# Mutating a nanobody against a DUF370 protein

An arginine projects from a helix of the target, a DUF370 domain-containing protein from Clostridia, offering both a positive charge and a long hydrocarbon stem. Nearby lie glutamates, nonpolar side chains and a loop. All structures and binding effects described here are computed, and none is measured.

Target: MYLHIGRDMIVPQEEIVAIIDIDLSRKSDLTREFLQVAEVEGALQAVAKDEEPKSCIITTSKVYLSSISSATLLKRAESGKLNLF

Starting nanobody: QVQLQESGGGLVQAGGSLRLSCAASERTLRTYSMGWFRQGPGKEREFAAAISWSIGYTYYADSVKGRFTISRDNDKNTVYLQMNSLKPDDTAVYYCAASRLLPWLFEEFPDEIDYWGQGTQVTVSS

Modelled complex:
Amino acid sequence: MYLHIGRDMIVPQEEIVAIIDIDLSRKSDLTREFLQVAEVEGALQAVAKDEEPKSCIITTSKVYLSSISSATLLKRAESGKLNLF
Amino acid sequence: QVQLQESGGGLVQAGGSLRLSCAASERTLRTYSMGWFRQGPGKEREFAAAISWSIGYTYYADSVKGRFTISRDNDKNTVYLQMNSLKPDDTAVYYCAASRLLPWLFEEFPDEIDYWGQGTQVTVSS
């Protein structure tokens, strides 16, 4: 089962650790520092470099910045589970 | 020892274009986002644009979005601000900035900017 996170980018749902609102980087020092380290270590990847980030998808190997809201991505993930047919 | 040197400022007519450059003296800024702030006459300094080092993610203030473009040349340790469709309200001293913050955080956390340039004057006449 895959989650579409913008453009042509898909991520296996079993690799997803968390989907967070990008505004948490403004409110949480821990989240801000986590994202800074992810970029320095080469784990950060933007789905679109010139679009405003709205969400951050944390996986077992990479951290993705998406212009799709965390609420929308969560709905997509839930719909995929419900659409077993 | 980090130094940021801006260049490219000057006088330009409204509707014109100008390209600012900011050269960093130290390779230790390889992990830093770089960006631009500006301070107009009698105004507080405000964020204009920033770009991340690794992934090249760009972020713009609403007042310049669509008119200004930030870019970087890693080989030259230089960041650029291409300013198009200039307005008299764009008249300001433009400051280069470097920080470990990701670009969308520059506006909200100016106290986390580690390095500032000396500033370059941009004057837009009507």
């Amino acid at each position: 089962m895959y989650l579409h996170i913008g453009r042509d980018m898909i991520v296996p749902q079993e690799e997803i650790v968390a989907i967070i609102d990008i505004d948490l980087s403004r409110k949480s020092d821990l989240t801000r520092e986590f994202l800074q380290v992810a970029e320095v270590e080469g784990a950060l990847q933007a789905v679109a470099k010139d679009e405003e980030p709205k969400s951050c998808i944390i996986t077992t190997s990479k951290v993705y910045l998406s212009s799709i809201s965390s609420a929308t991505l969560l709905k997509r993930a839930e719909s995929g589970k419900l659409n077993l047919f | 020892q980090v130094q940021l040197q801006e260049s490219g400022g000057g006088l330009v007519q409204a509707g014109g274009s100008l390209r600012l450059s900011c050269a960093a003296s130290e390779r230790t800024l390889r992990t830093y986002s770089m960006g631009w702030f500006r301070q107009g006459p009698g105004k507080e300094r405000e964020f204009a644009a920033a770009i991340s080092w690794s992934i090249g993610y760009t972020y713009y203030a609403d007042s310049v979005k669509g008119r200004f473009t930030i870019s970087r040349d890693n080989d030259k340790n230089t960041v650029y601000l291409q300013m198009n469709s200039l307005k008299p309200d764009d008249t300001a001293v433009y400051y280069c900035a470097a920080s470990r913050l990701l670009p969308w955080l520059f506006e909200e956390f100016p106290d986390e900017i580690d390095y500032w340039g000396q500033g370059t004057q941009v004057t837009v006449s009507s």

Numbering is sequential along each chain, without an antibody scheme. The nanobody meets the target mainly through its CDR2 and CDR3 loops. Each candidate mutates the reference, the best nanobody so far, and is compared with it.

## I to F at position 55

In CDR2, I55 rests against target L44 and makes backbone hydrogen bonds to target E39 and K49. With phenylalanine, predicted affinity is essentially unchanged, and the reference stands. The ring touches target E39, L44 and A46, but the E39 bond and a salt bridge from binder K65 to target E52 disappear. Gains and losses may cancel.

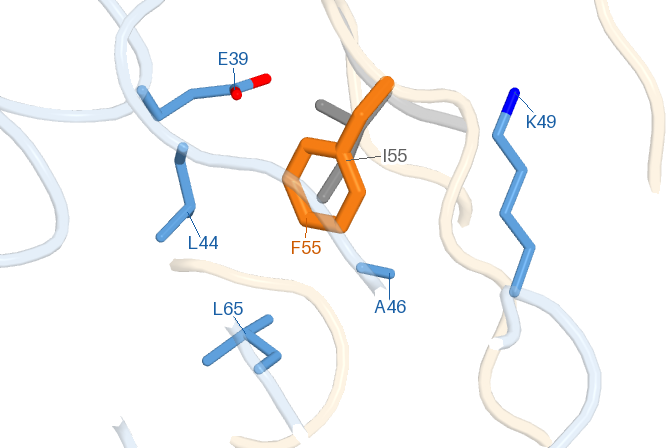
I to F at position 55, with the old side chain gray, the new one orange, and target E39, L44 and A46 blue. Here and below, any dashes link polar atoms that lie close in one sampled model; the discussion ignores those that don't recur across predictions.

## L to K at position 105

L105, in CDR3, lies against target S25, R26 and R32. Lysine is expected to hurt greatly. No reliable bound arrangement emerges, plausibly because a positive charge is unwelcome between two arginines.

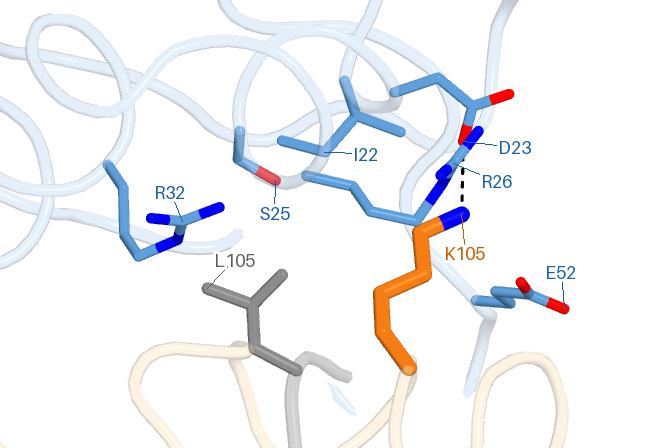
L to K at position 105, beside target S25, R26 and R32.

## S to K at position 54

S54, in CDR2, touches target E39 and hydrogen-bonds to it through the backbone. Predicted affinity rises with lysine, and this candidate becomes the reference. K54 makes the same contacts, so they do not explain the gain, though attraction to the glutamate may contribute.

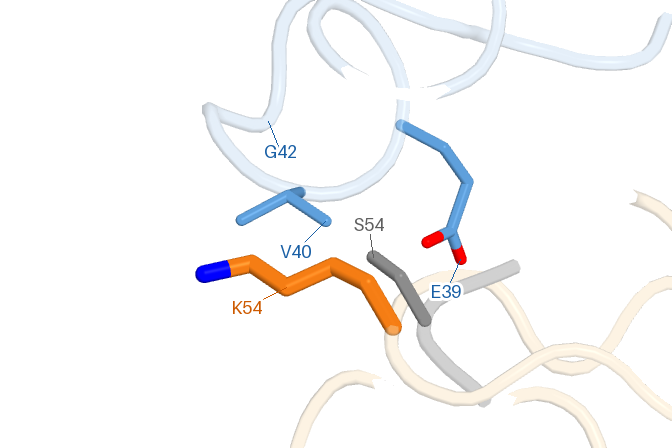
S to K at position 54, near target E39, V40 and G42.

## K to Y at position 54 and L to E at position 105

K54 contacts target E39, while L105 sits against target R26 and R32. The double mutant is predicted to bind far more weakly. It cannot be placed on the target with confidence. Neither mutation is isolated, but an opposite charge may be no substitute for leucine's packing.

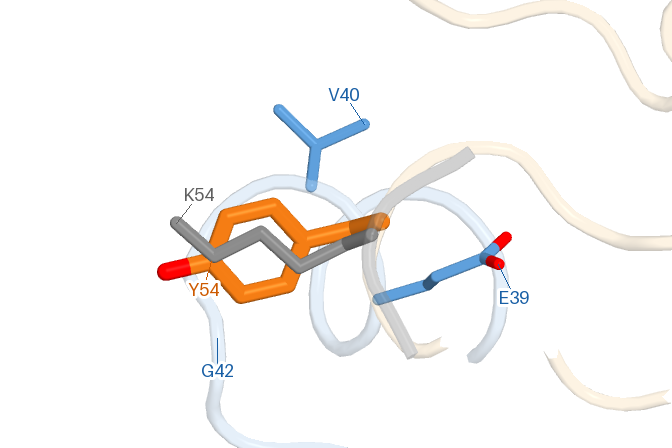
K to Y at position 54, near target E39, V40 and G42.

## Y to L at position 57

Y57, in CDR2, touches target A46, K49, P53 and L65 and hydrogen-bonds to the backbone of target E51. Leucine is expected to help, and it joins the reference. L57 keeps only the K49 and L65 contacts. A smaller nonpolar side chain may fit more easily between strand and loop, although the contacts alone do not explain the gain.

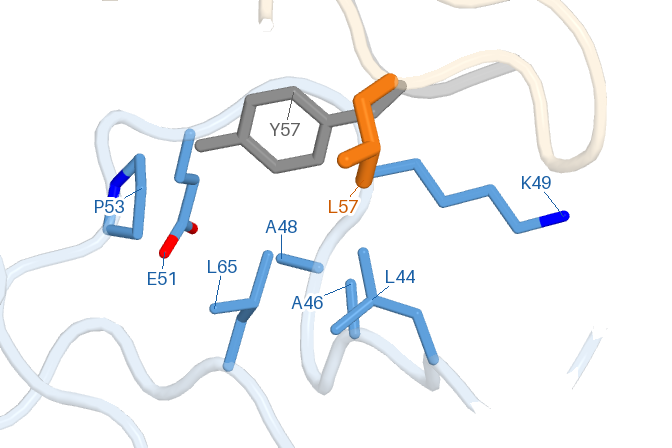
Y to L at position 57, among target A46, K49, E51, P53 and L65.

## I to V at position 55 and L to F at position 102

I55 touches target E39 and L44, and L102 in CDR3 touches target L35 and E39. Predicted affinity falls sharply. V55 preserves its predecessor's contacts, F102 adds target Q36 and L44, and binder L57 trades target L65 for A46. The ring may crowd the interface, but the two effects cannot be separated.

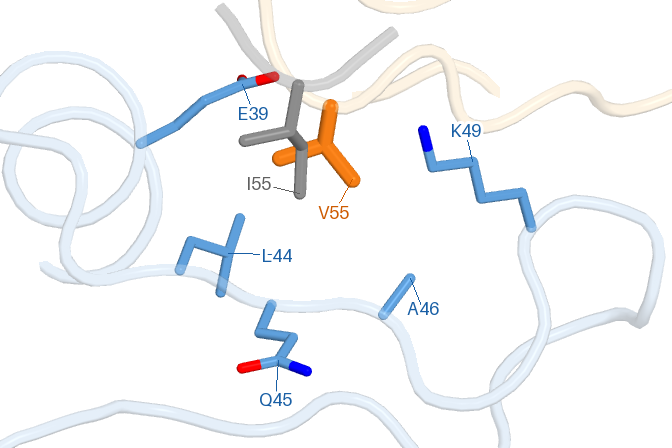
I to V at position 55, beside target E39, L44 and K49.

## K to L at position 54 and L to H at position 105

K54 meets target E39 and G42, and L105 meets target R26 and R32. Together these mutations are expected to hurt badly. The nanobody shifts, leaving L54 grazing E39 and H105 without a steady partner. Binder E112 gains a salt bridge to target R26, but binder T58 loses its backbone bond to target K49. Disturbing both loops probably unseats the interface.

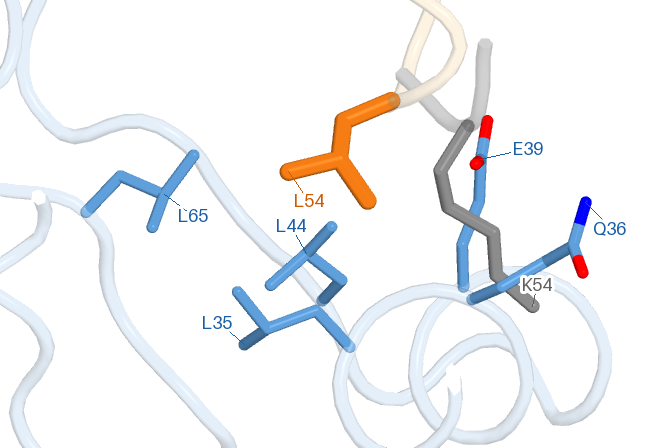
K to L at position 54, with the old binder overlaid on the new pose, near target L35, E39 and L44.

## L to V at position 105

L105 spans target R26 and R32. With valine, the nanobody is predicted to bind more weakly. V105 reaches only R32. Since valine is also nonpolar, this single mutation suggests that length matters as well as hydrophobicity.

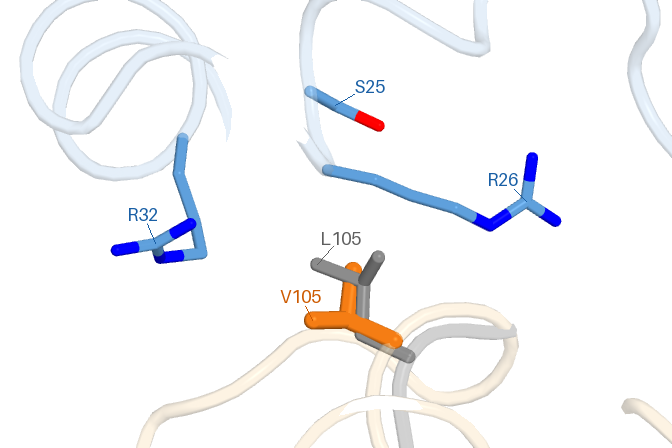
L to V at position 105, beside target S25, R26 and R32.

## W to T at position 104

W104, in CDR3, nestles against target I22, P53 and L65 and hydrogen-bonds to target S25. Predicted affinity falls steeply with threonine, and the modelled complex becomes uncertain. Threonine is probably too small to cover a nonpolar patch assembled from helix, loop and strand.

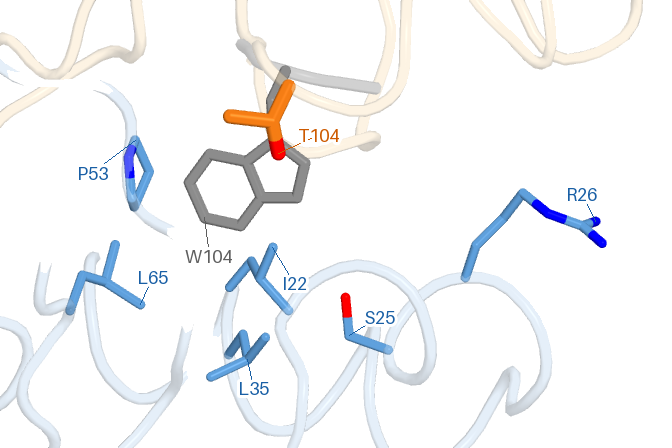
W to T at position 104, among target I22, S25, P53 and L65.

## W to F at position 53 and E to D at position 108

W53 in CDR2 leans on target V40, while E108 in CDR3 lies against target R26 and forms a salt bridge with it. This candidate is predicted to bind more tightly, and both mutations enter the reference. F53 only brushes target E39, and D108 retains both interactions with R26. Binder L102 gains target L44, while binder L57 exchanges target K49 and L65 for P53. Smaller side chains may let the loops settle, but neither mutation can take sole credit.

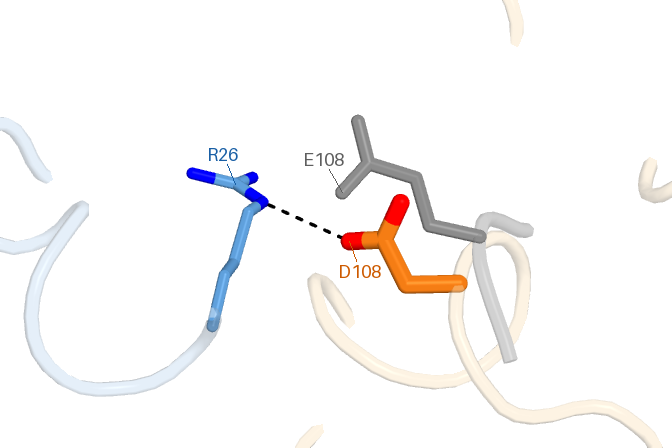
E to D at position 108, beside target R26.

## W to Y at position 104 and L to Q at position 105

W104 now covers target I22, L35, P53 and L65, and L105 touches target S25, R26 and R32. A large fall in predicted affinity follows. Y104 keeps the hydrogen bond to S25 and picks up R26 but loses L35 and L65, while Q105 touches only R32. Reduced nonpolar packing across the pair is a likely cause.

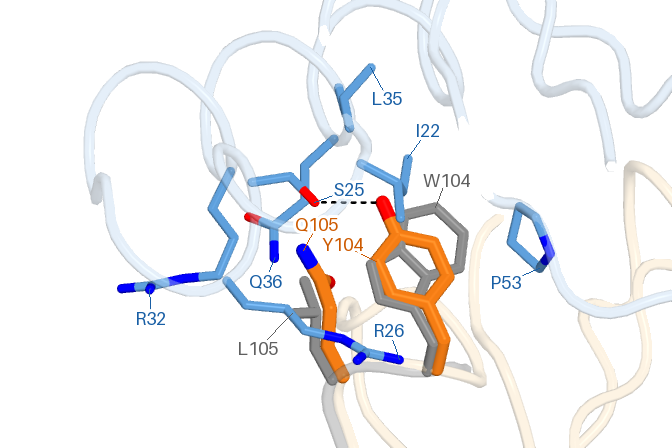
W to Y at position 104 and L to Q at position 105, near target I22, S25, R26 and R32.

## F to Y at position 109

F109, in CDR3, rests on target R26 and R32. Adding a hydroxyl is expected to hurt. Y109 hydrogen-bonds to the backbone of R26 but gives up packing against both arginines, apparently a poor exchange.

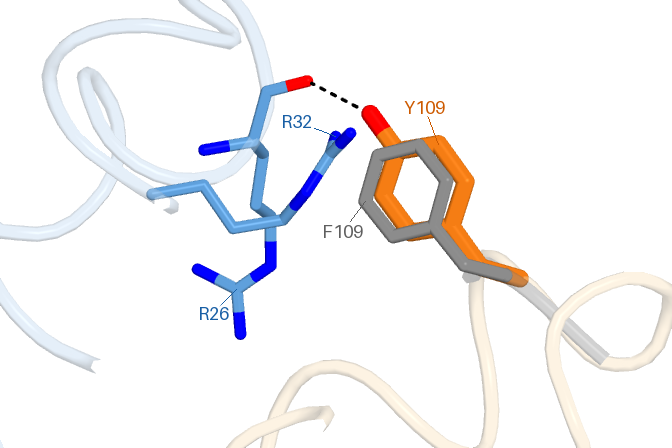
F to Y at position 109, beside target R26 and R32.

## T to Y at position 58

T58, in CDR2, hydrogen-bonds to the backbone of target K49 through both its backbone and its side chain. Predicted affinity falls with tyrosine. Y58 keeps the backbone pairing and touches target K49 and D50, but the side-chain bond goes, as do backbone bonds from binder K54 and I55. Threonine's short reach probably positions its hydroxyl better for this loop.

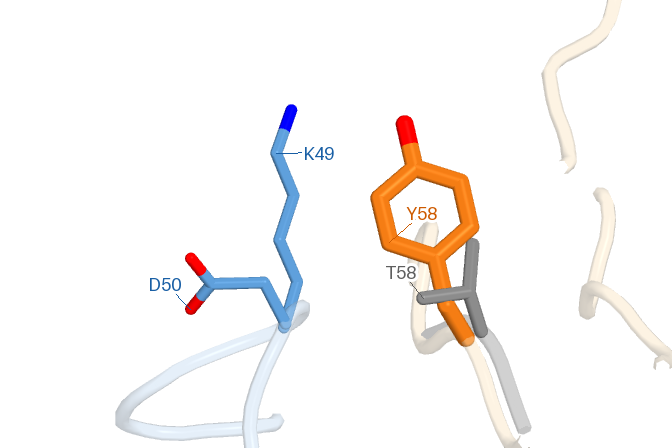
T to Y at position 58, beside target K49 and D50.

## K to S at position 54 and E to Q at position 112

K54 touches target E39 and bonds to it through the backbone, while E112 in CDR3 forms a salt bridge with target R32. Predicted affinity rises, making this candidate the reference. S54 hydrogen-bonds to E39 through its side chain, and Q112 has no lasting contact. Because lysine earlier outperforms serine, the gain may come from Q112 or from the changed surroundings. The contacts do not settle the matter.

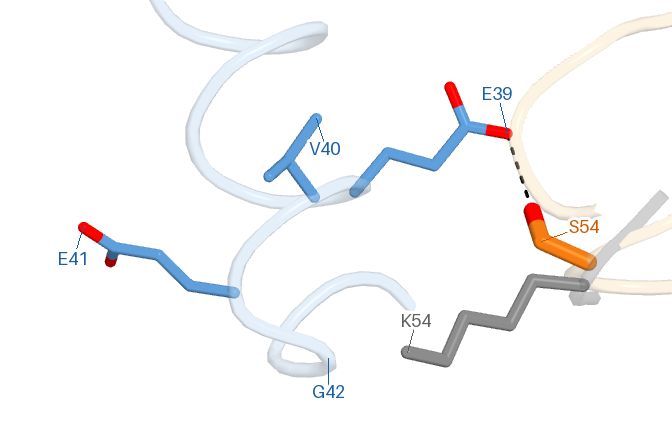
K to S at position 54, near target E39, V40 and G42.

## D to Q at position 108 and F to W at position 109

D108 pairs with the charge of target R26, and F109 lies against target R26 and R32. The combination is predicted to bind much more weakly. W109 still touches both arginines, while Q108 replaces the salt bridge with a hydrogen bond to the R26 backbone. The lost charge is a plausible cause, though the larger ring may share responsibility.

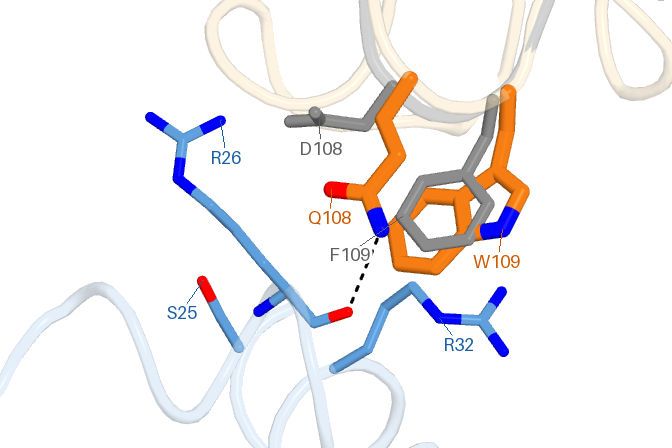
D to Q at position 108 and F to W at position 109, beside target S25, R26 and R32.

## F to R at position 109

F109 presents an uncharged ring to target R26 and R32. Arginine is expected to hurt, so the reference stands. R109 forms a salt bridge with target D29 but sits close to the positive R32. Repulsion and lost packing probably outweigh the new pairing.

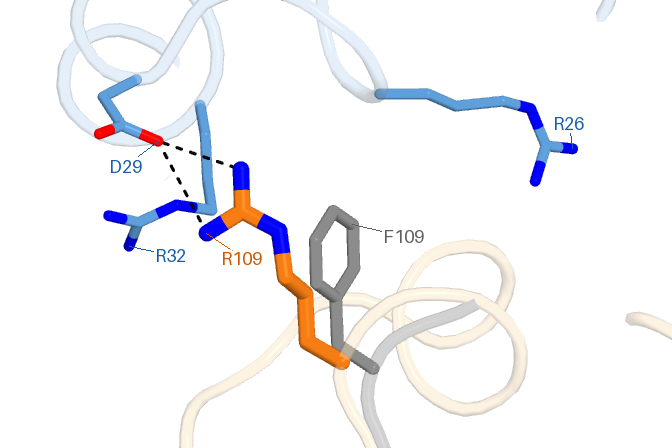
F to R at position 109, among target R26, D29 and R32.

## The resulting nanobody

Best design overall: QVQLQESGGGLVQAGGSLRLSCAASERTLRTYSMGWFRQGPGKEREFAAAISFSIGLTYYADSVKGRFTISRDNDKNTVYLQMNSLKPDDTAVYYCAASRLLPWLFEDFPDQIDYWGQGTQVTVSS

This design carries W to F at position 53, Y to L at position 57, E to D at position 108 and E to Q at position 112, with position 54 back at serine. It is predicted to bind far more tightly than the starting nanobody, and its interface is modelled with confidence.

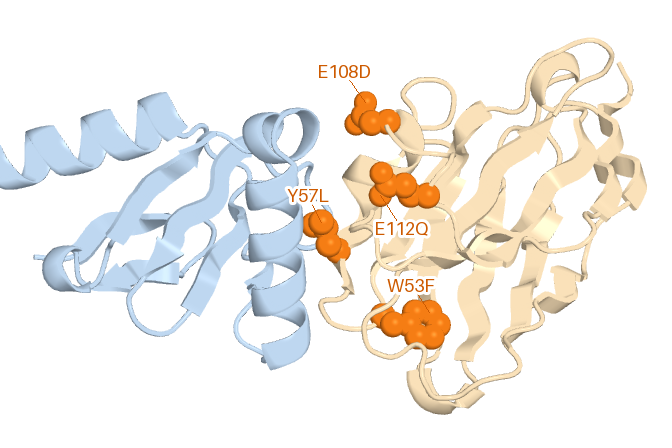
The final complex, with the target pale blue, the binder pale orange, and side chains that differ from the start as orange spheres.

## What this target wants from a binder

In CDR3, the predictions favor tryptophan at 104, covering target I22, L35, P53 and L65 while hydrogen-bonding to S25. Around target R26 and R32 they favor nonpolar packing from leucine at 105 and phenylalanine at 109, with an acidic residue at 108 pairing with R26. Leucine at 102 covers target L35 and L44.

In CDR2, they favor leucine over tyrosine at 57, and threonine at 58 to hold the backbone of target K49. Position 55 accepts isoleucine or phenylalanine against target L44, and position 54 accepts serine or lysine against target E39.

The predictions discourage shrinking 104, putting a short, polar or charged residue at 105, placing a bulky ring at 58, and adding a hydroxyl or positive charge at 109. Even beside the target's arginines, they tend to favor well-fitted nonpolar packing over a new polar bond that displaces it.